Client: The target is 2-iminobutanoate/2-iminopropanoate deaminase from Alphaproteobacteria: MTNIYRNPENSYSLRSVEVPTDSRMLFISGQTATDKDGNTPSDPDIQADIVYKKIIESLDQAGMTKEDLVKTNVYITDPKYTPSVYKAGQKYNPNSKQAGTLVYVKALASPEVFIEIEAIAAKK

The starting antibody Fv, numbered sequentially along each chain, is: VH: QITLKESGPTLVKPTQTLTLTCTFSGFSVSTYGVDVSWIRQPPGKALEWLALIFYDDDKRNNPSLKSRLTVTKDTSKNQVVLTMTNMDPVDTATYYCARSVGFGGFDYWGQGTLVTVSS VL: DIQMTQSPSSLSTSVGDRVTITCRASQGIYNILAWYQQKPGKAPKLLIYEASNLQSGVASRFSGSGSGTDFTFTISSLQPEDVATYFCQQYMDSTMTFGQGTKLEIK

Co-folded model of the target and the binder:
Amino acid sequence: MTNIYRNPENSYSLRSVEVPTDSRMLFISGQTATDKDGNTPSDPDIQADIVYKKIIESLDQAGMTKEDLVKTNVYITDPKYTPSVYKAGQKYNPNSKQAGTLVYVKALASPEVFIEIEAIAAKK
Amino acid sequence: QITLKESGPTLVKPTQTLTLTCTFSGFSVSTYGVDVSWIRQPPGKALEWLALIFYDDDKRNNPSLKSRLTVTKDTSKNQVVLTMTNMDPVDTATYYCARSVGFGGFDYWGQGTLVTVSS
Amino acid sequence: DIQMTQSPSSLSTSVGDRVTITCRASQGIYNILAWYQQKPGKAPKLLIYEASNLQSGVASRFSGSGSGTDFTFTISSLQPEDVATYFCQQYMDSTMTFGQGTKLEIK
Repeated sequence: MTNIYRNPENSYSLRSVEVPTDSRMLFISGQTATDKDGNTPSDPDIQADIVYKKIIESLDQAGMTKEDLVKTNVYITDPKYTPSVYKAGQKYNPNSKQAGTLVYVKALASPEVFIEIEAIAAKK
Repeated sequence: QITLKESGPTLVKPTQTLTLTCTFSGFSVSTYGVDVSWIRQPPGKALEWLALIFYDDDKRNNPSLKSRLTVTKDTSKNQVVLTMTNMDPVDTATYYCARSVGFGGFDYWGQGTLVTVSS
Repeated sequence: DIQMTQSPSSLSTSVGDRVTITCRASQGIYNILAWYQQKPGKAPKLLIYEASNLQSGVASRFSGSGSGTDFTFTISSLQPEDVATYFCQQYMDSTMTFGQGTKLEIK
């Protein structure tokens, strides 16, 4: 029995995704565009692109794909970064079938970080 | 009670610089999450988005016109100003200002002002 | 730029008829689409946002549907005051673009 996807909430999220027993779960920590040297690109489009690439890479390492995403939480520091997130989402996850949350927050770990996304995936 | 009103010249000669002002009532141009756009409509043609300014003065210009456009904000007067250089008869249009809140459509528009570019 | 293509370009129909207007995006835009009404000599008025959500104060005979690239705007029963030009707009990308419009008339 595979994941059960229920009720479009909007075009980029569902009301719920139910994961069957005995599924293997992947919890992906919040990803930002900050590199190993502490540098973060100043362009929000580039930040969003890097964040999605890191999520896809984490899925790939676990033998999963974007089709196995069940939940994403998107944190952005300003509404003006919303287009960057949606543009990258359309590029990397055009048929998004996960439960989702997007919120505006006062700040992330540093002022250069505009976008952070955490995710959960599940596959039998 | 929210209103936007465009003001400026209605006739401009080719090569001149157009300056249009949008004056707001019922909200502040500095309100968090509010942005203001300039949009034009040539007679009988589609609307074209020109530029926007965010509540915090960050800006975006239409790439096809970006070297010609400057948008600024005067918070003390509750106004946004569009400057467009090197006007040409093809720039003849009705010019609108409009606002959006958060990530949304344009919920309030000014009445528009027709700018004619001719000798 | 994301191009928005409307169909038809004009429509003449009778009071009480159902009106359908379509809008196609050149690439996927999720549901990040708005519909506007513009009467002659007037500014556009927002009717629908997020493809299907009715703006406050807008009559319930107006509706929208669709996601991805194909969108539909419907007037369930045309009223005389609905004579106007209608157009869609994507706002997913910062370079926002509009459909060319559909002129609606009563015959």

Consultant: All structures and binding effects here are computed predictions, not experimental measurements.

Client: The first candidate has glycine in place of heavy Phe103, phenylalanine in place of light Tyr30 and threonine in place of light Ser94. What happens?

Consultant: The starting design, our reference, has no reliable placement on the target, so its contacts are unknown. Predicted binding is weaker, and the placement stays uncertain.

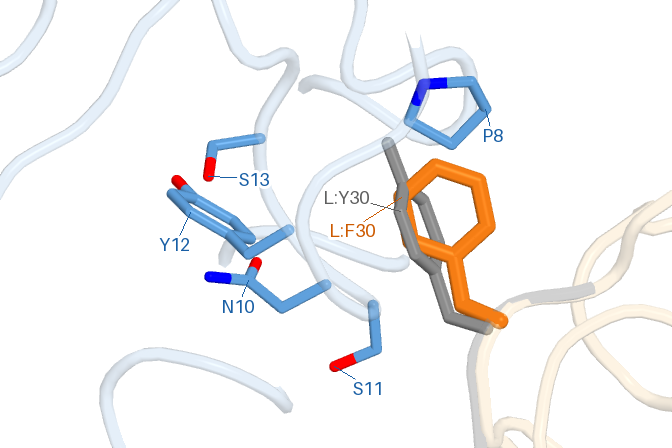
Phenylalanine (orange) in place of light Tyr30 (gray, overlaid on the new pose), with target Asn10, Ser11 and Tyr12 (blue). Only one of the repeated predictions is pictured each time, with dashes for its possible hydrogen bonds; some don't hold up in repeat predictions, and the text doesn't count them.

Client: What about leucine in place of heavy Phe54 and valine in place of light Ile32?

Consultant: This pair comes out behind in the prediction. Both side chains shrink, but no dependable contacts explain the result.

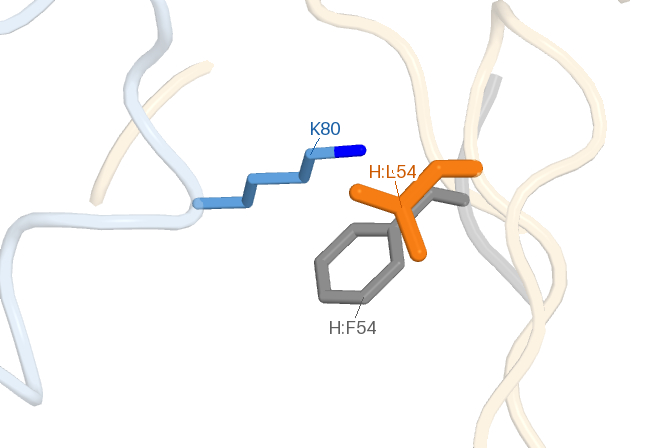
Leucine in place of heavy Phe54, with target Lys80.

Client: And methionine in place of heavy Phe103, with phenylalanine in place of light Tyr30?

Consultant: It is expected to be a weaker binder. Its position is unresolved, and neither change can be blamed alone.

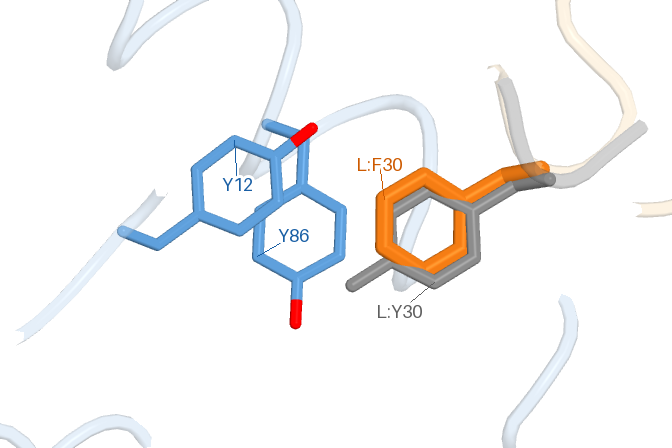
Phenylalanine in place of light Tyr30, overlaid in the new pose, with target Tyr12 and Tyr86.

Client: Arginine in place of light Tyr30, by itself?

Consultant: That is predicted to weaken binding. A flexible, charged side chain replaces a ring in light CDR1, with no trustworthy picture of what either touches.

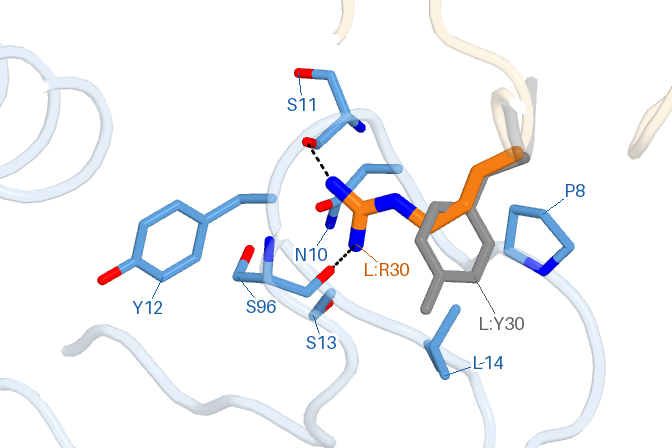
Arginine in place of light Tyr30, overlaid in the new pose, with target Ser11, Tyr12 and Ser96.

Client: Valine in place of light Glu50?

Consultant: Removing this charge from light CDR2 leaves predicted binding weaker, again without a clear pose to explain it. The starting design remains the reference.

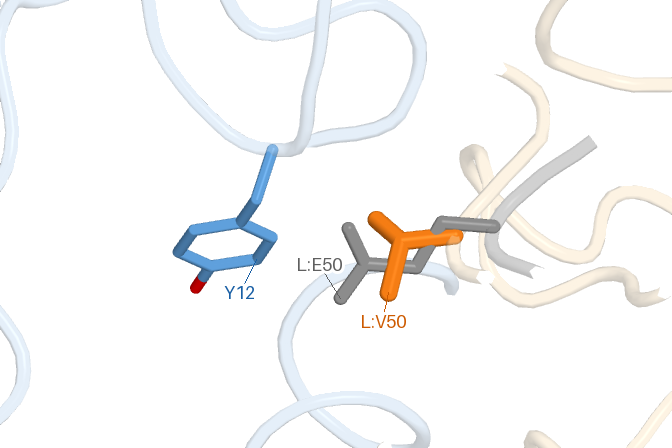
Valine in place of light Glu50, with target Tyr12.

Client: Glutamate in place of heavy Asp35?

Consultant: Predicted binding is far stronger, and this becomes the reference. The complex now has a well-defined pose, yet Glu35, in heavy CDR1, makes no consistent target contact. The same charge on a longer side chain may help arrange the binding loops, though that is an inference.

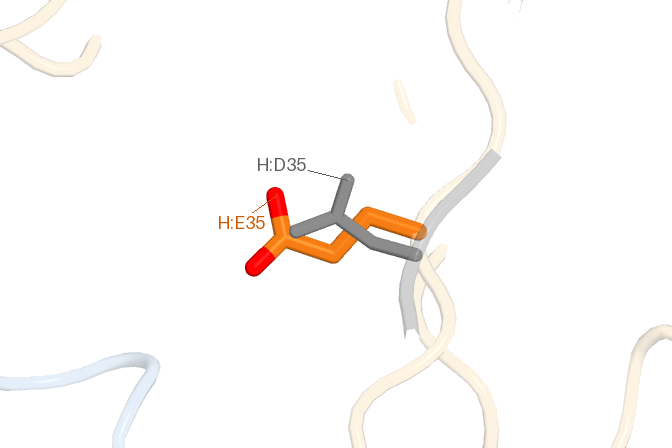
Glutamate in place of heavy Asp35, with no target residue near enough to show.

Client: Next, lysine in place of heavy Phe54, leucine in place of light Ile32 and valine in place of light Met92?

Consultant: In the reference, heavy Phe54 rests against target Lys80, light Ile32 against target Tyr86, and light Met92 against target Tyr86 and Gln90. The candidate comes out far behind in the prediction and loses its defined pose. Lysine may repel target Lys80, and altered branching may fit poorly around Tyr86.

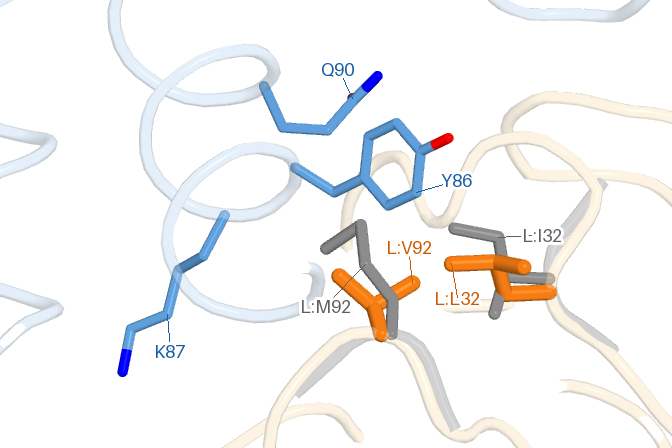
Valine in place of light Met92 and leucine in place of light Ile32, on the earlier pose, with target Tyr86, Lys87 and Gln90.

Client: How about lysine in place of heavy Arg60, glutamate in place of light Tyr30 and arginine in place of light Ser94?

Consultant: Heavy Arg60 grazes target Pro44 and Lys80, and light Ser94 grazes target Pro83. Light Tyr30 lies against target Ser11, Tyr12, Tyr86 and Gln90, hydrogen bonding to the Gln90 backbone. Predicted binding is much weaker, with no settled pose. Putting a charge into that aromatic patch is a plausible cause, though not isolated.

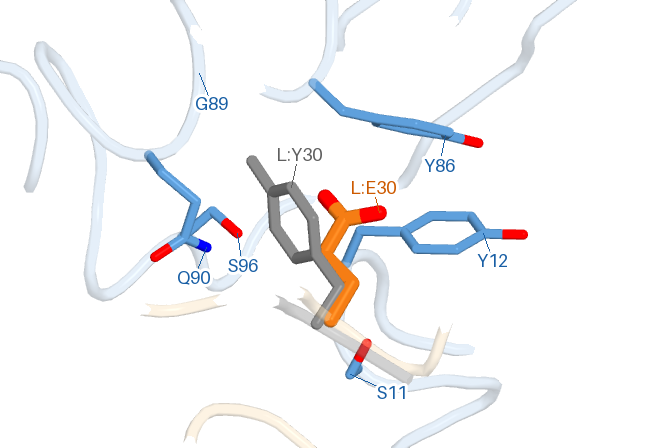
Glutamate in place of light Tyr30, on the earlier pose, with target Tyr12, Tyr86 and Gln90.

Client: Leucine in place of heavy Phe54, aspartate in place of light Asn31 and alanine in place of light Ile32?

Consultant: Heavy Phe54 and light Ile32 meet target Lys80 and Tyr86 respectively, while light Asn31 makes a backbone hydrogen bond to target Ser11. This is expected to be a far weaker binder. The placement becomes unreliable, perhaps because smaller side chains leave gaps.

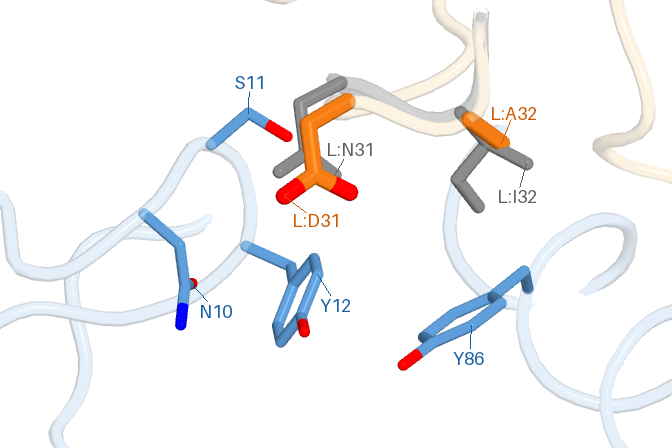
Aspartate in place of light Asn31 and alanine in place of light Ile32, on the earlier pose, with target Ser11 and Tyr86.

Client: Just leucine in place of light Gly28?

Consultant: The glycine only brushes target Gln90. The change is predicted to weaken binding greatly, and no clear pose survives. The loop may need glycine's backbone freedom, or may accommodate leucine poorly.

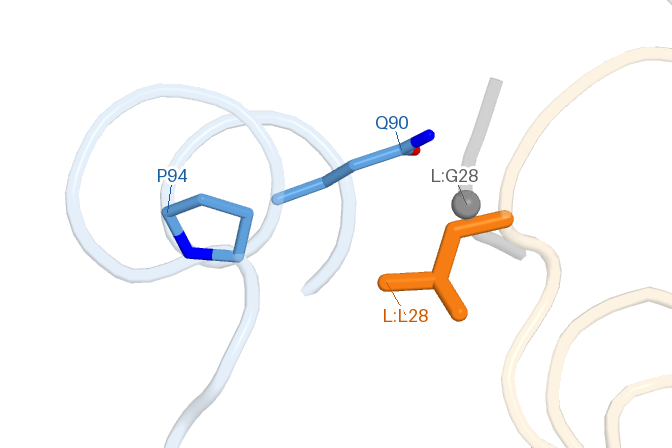
Leucine in place of light Gly28, with target Gln90 and Pro94.

Client: What of proline in place of heavy Gly105, with phenylalanine in place of light Tyr30?

Consultant: Heavy Gly105 has no lasting target contact, while light Tyr30 has its aromatic patch and its bond to target Gln90. The pair comes out ahead in the prediction and becomes the reference.

Light Phe30 loses that bond but keeps the packing, adds target Gly89 and Pro94, and makes a backbone hydrogen bond to target Ser11. Heavy Phe103 shifts from target Thr82 and Tyr86 to Lys80, and light Asp93 loses its salt bridge to target Lys87. Heavy Pro105, also without steady contact, may stiffen heavy CDR3. Neither change earns sole credit, and Phe30 appears in two earlier candidates that fall behind, so context probably matters.

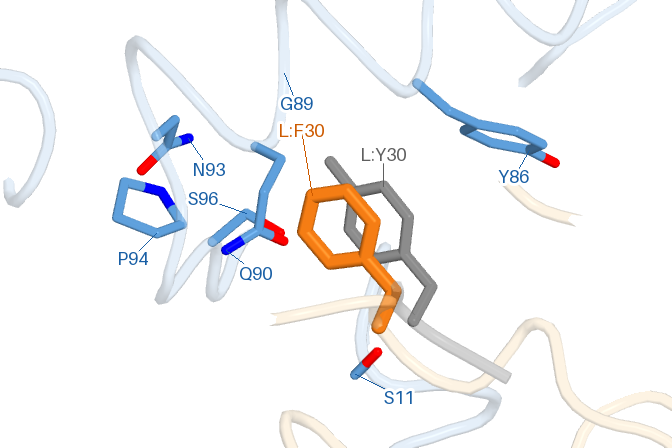
Phenylalanine in place of light Tyr30, with target Ser11, Tyr86, Gly89, Gln90 and Pro94.

Client: Phenylalanine in place of heavy Tyr32, glutamate in place of heavy Asp58 and arginine in place of light Gly28?

Consultant: Heavy Tyr32 sits against target Pro79, heavy Asp58 forms a salt bridge with target Lys80, and light Gly28 skims target Gln90. Predicted binding is weaker. Both heavy contacts persist and the arginine leans on Gln90, but light Phe30 loses target Pro94. As with leucine, a side chain at light position 28 may disturb the loop.

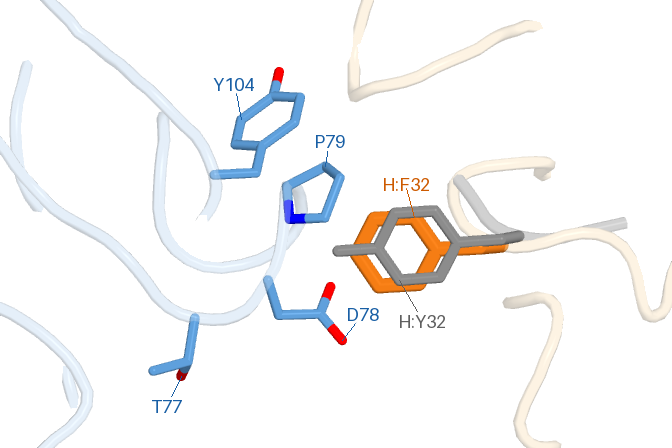
Phenylalanine in place of heavy Tyr32, with target Asp78, Pro79 and Tyr104.

Client: Tyrosine in place of heavy Phe54, threonine in place of heavy Ser100 and threonine in place of light Ser94?

Consultant: Heavy Phe54 contacts target Lys80, heavy Ser100 has no steady target partner, and light Ser94 just reaches target Pro83. Together the changes are predicted to strengthen binding, giving a new reference. Their own contacts are unchanged, but heavy Phe103 returns from target Lys80 to Thr82 and Tyr86, and light Met92 gains target Lys87. The benefit may therefore be indirect, through loop positioning.

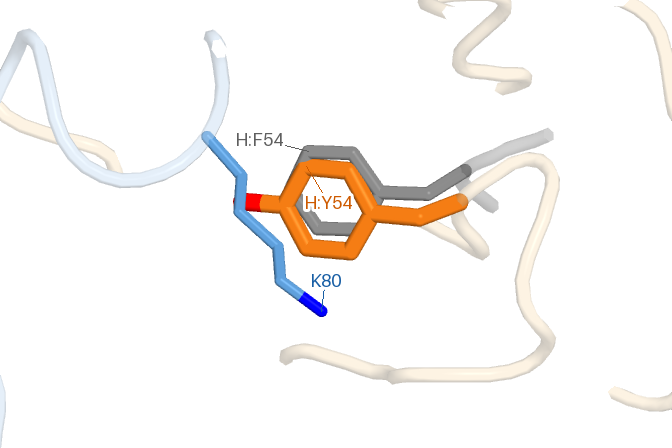
Tyrosine in place of heavy Phe54, with target Lys80.

Client: Leucine in place of light Met92 and serine in place of light Thr94?

Consultant: The methionine spans target Tyr86, Lys87 and Gln90, and the threonine grazes target Pro83. This candidate comes out behind in the prediction. Serine still grazes Pro83, but leucine misses Gln90, and light Phe30 loses target Tyr86. Methionine's longer, unbranched side chain may suit this helix surface better.

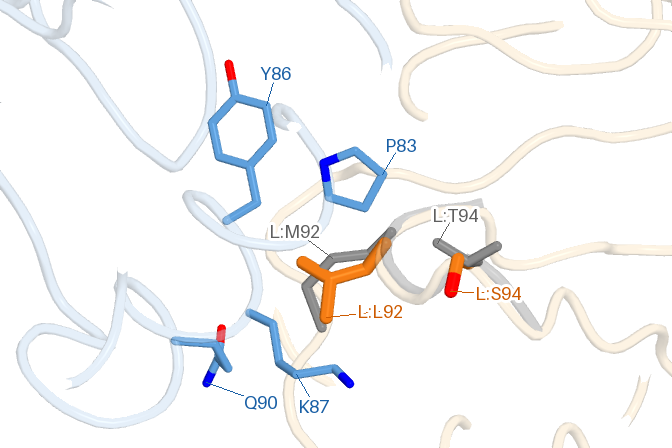
Leucine in place of light Met92 and serine in place of light Thr94, with target Pro83, Tyr86, Lys87 and Gln90.

Client: Serine in place of heavy Thr100, leucine in place of heavy Gly104 and serine in place of light Thr94?

Consultant: Neither heavy residue consistently touches the target, and light Thr94 only brushes target Pro83. The result is expected to be a weaker binder. The replacements match those contacts, but light Met92 and Asp93 stop packing against target Lys87, suggesting a shift in light CDR3.

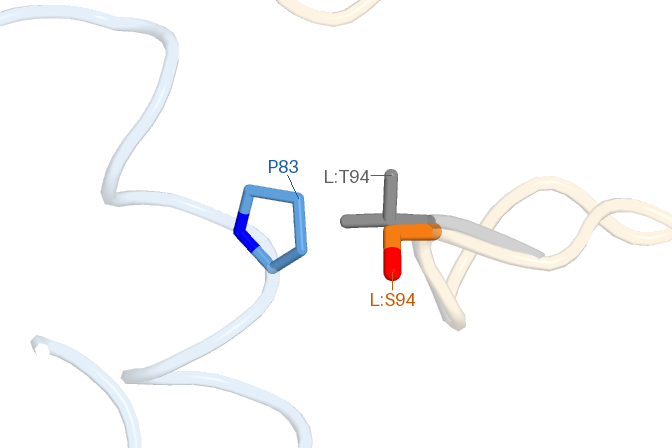
Serine in place of light Thr94, with target Pro83.

Client: Which design is best overall?

Consultant: The one carrying heavy Glu35, Tyr54, Thr100 and Pro105 with light Phe30 and Thr94. Its predicted binding is far stronger than the starting design's, and its sequence is: VH: QITLKESGPTLVKPTQTLTLTCTFSGFSVSTYGVEVSWIRQPPGKALEWLALIYYDDDKRNNPSLKSRLTVTKDTSKNQVVLTMTNMDPVDTATYYCARTVGFGPFDYWGQGTLVTVSS VL: DIQMTQSPSSLSTSVGDRVTITCRASQGIFNILAWYQQKPGKAPKLLIYEASNLQSGVASRFSGSGSGTDFTFTISSLQPEDVATYFCQQYMDTTMTFGQGTKLEIK

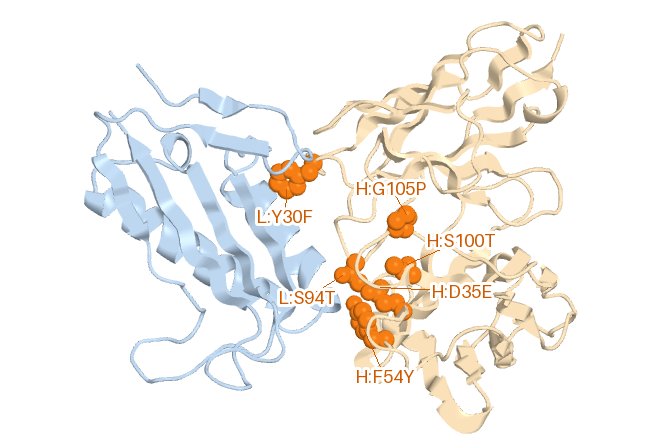
The final complex, with the target pale blue, the binder pale orange and the changed side chains as orange spheres.

Client: So what does this target want from a binder?

Consultant: The predictions favor aromatic and hydrophobic side chains around target Tyr86, supplied by heavy Phe103 and light Phe30, Ile32 and Met92. Light Phe30 also reaches target Tyr12, while the backbone of light Asn31 bonds to target Ser11. Heavy Tyr55, Tyr32 and Tyr54 cover target Asp78, Pro79 and Lys80 respectively. Acids meet the lysines: heavy Asp56 and Asp58 pair with target Lys80, although Asp56 also lies near the like-charged target Asp78, and light Asp93 pairs with target Lys87 in this design.

The predictions also favor glutamate at heavy position 35, the only gain traced to a single change, despite its lack of steady contact. They disfavor charge at light position 30 and bulk at light position 28. Less certainly, since those changes come in groups, they disfavor losing the rings at heavy positions 54 and 103 or shortening light Ile32 and Met92.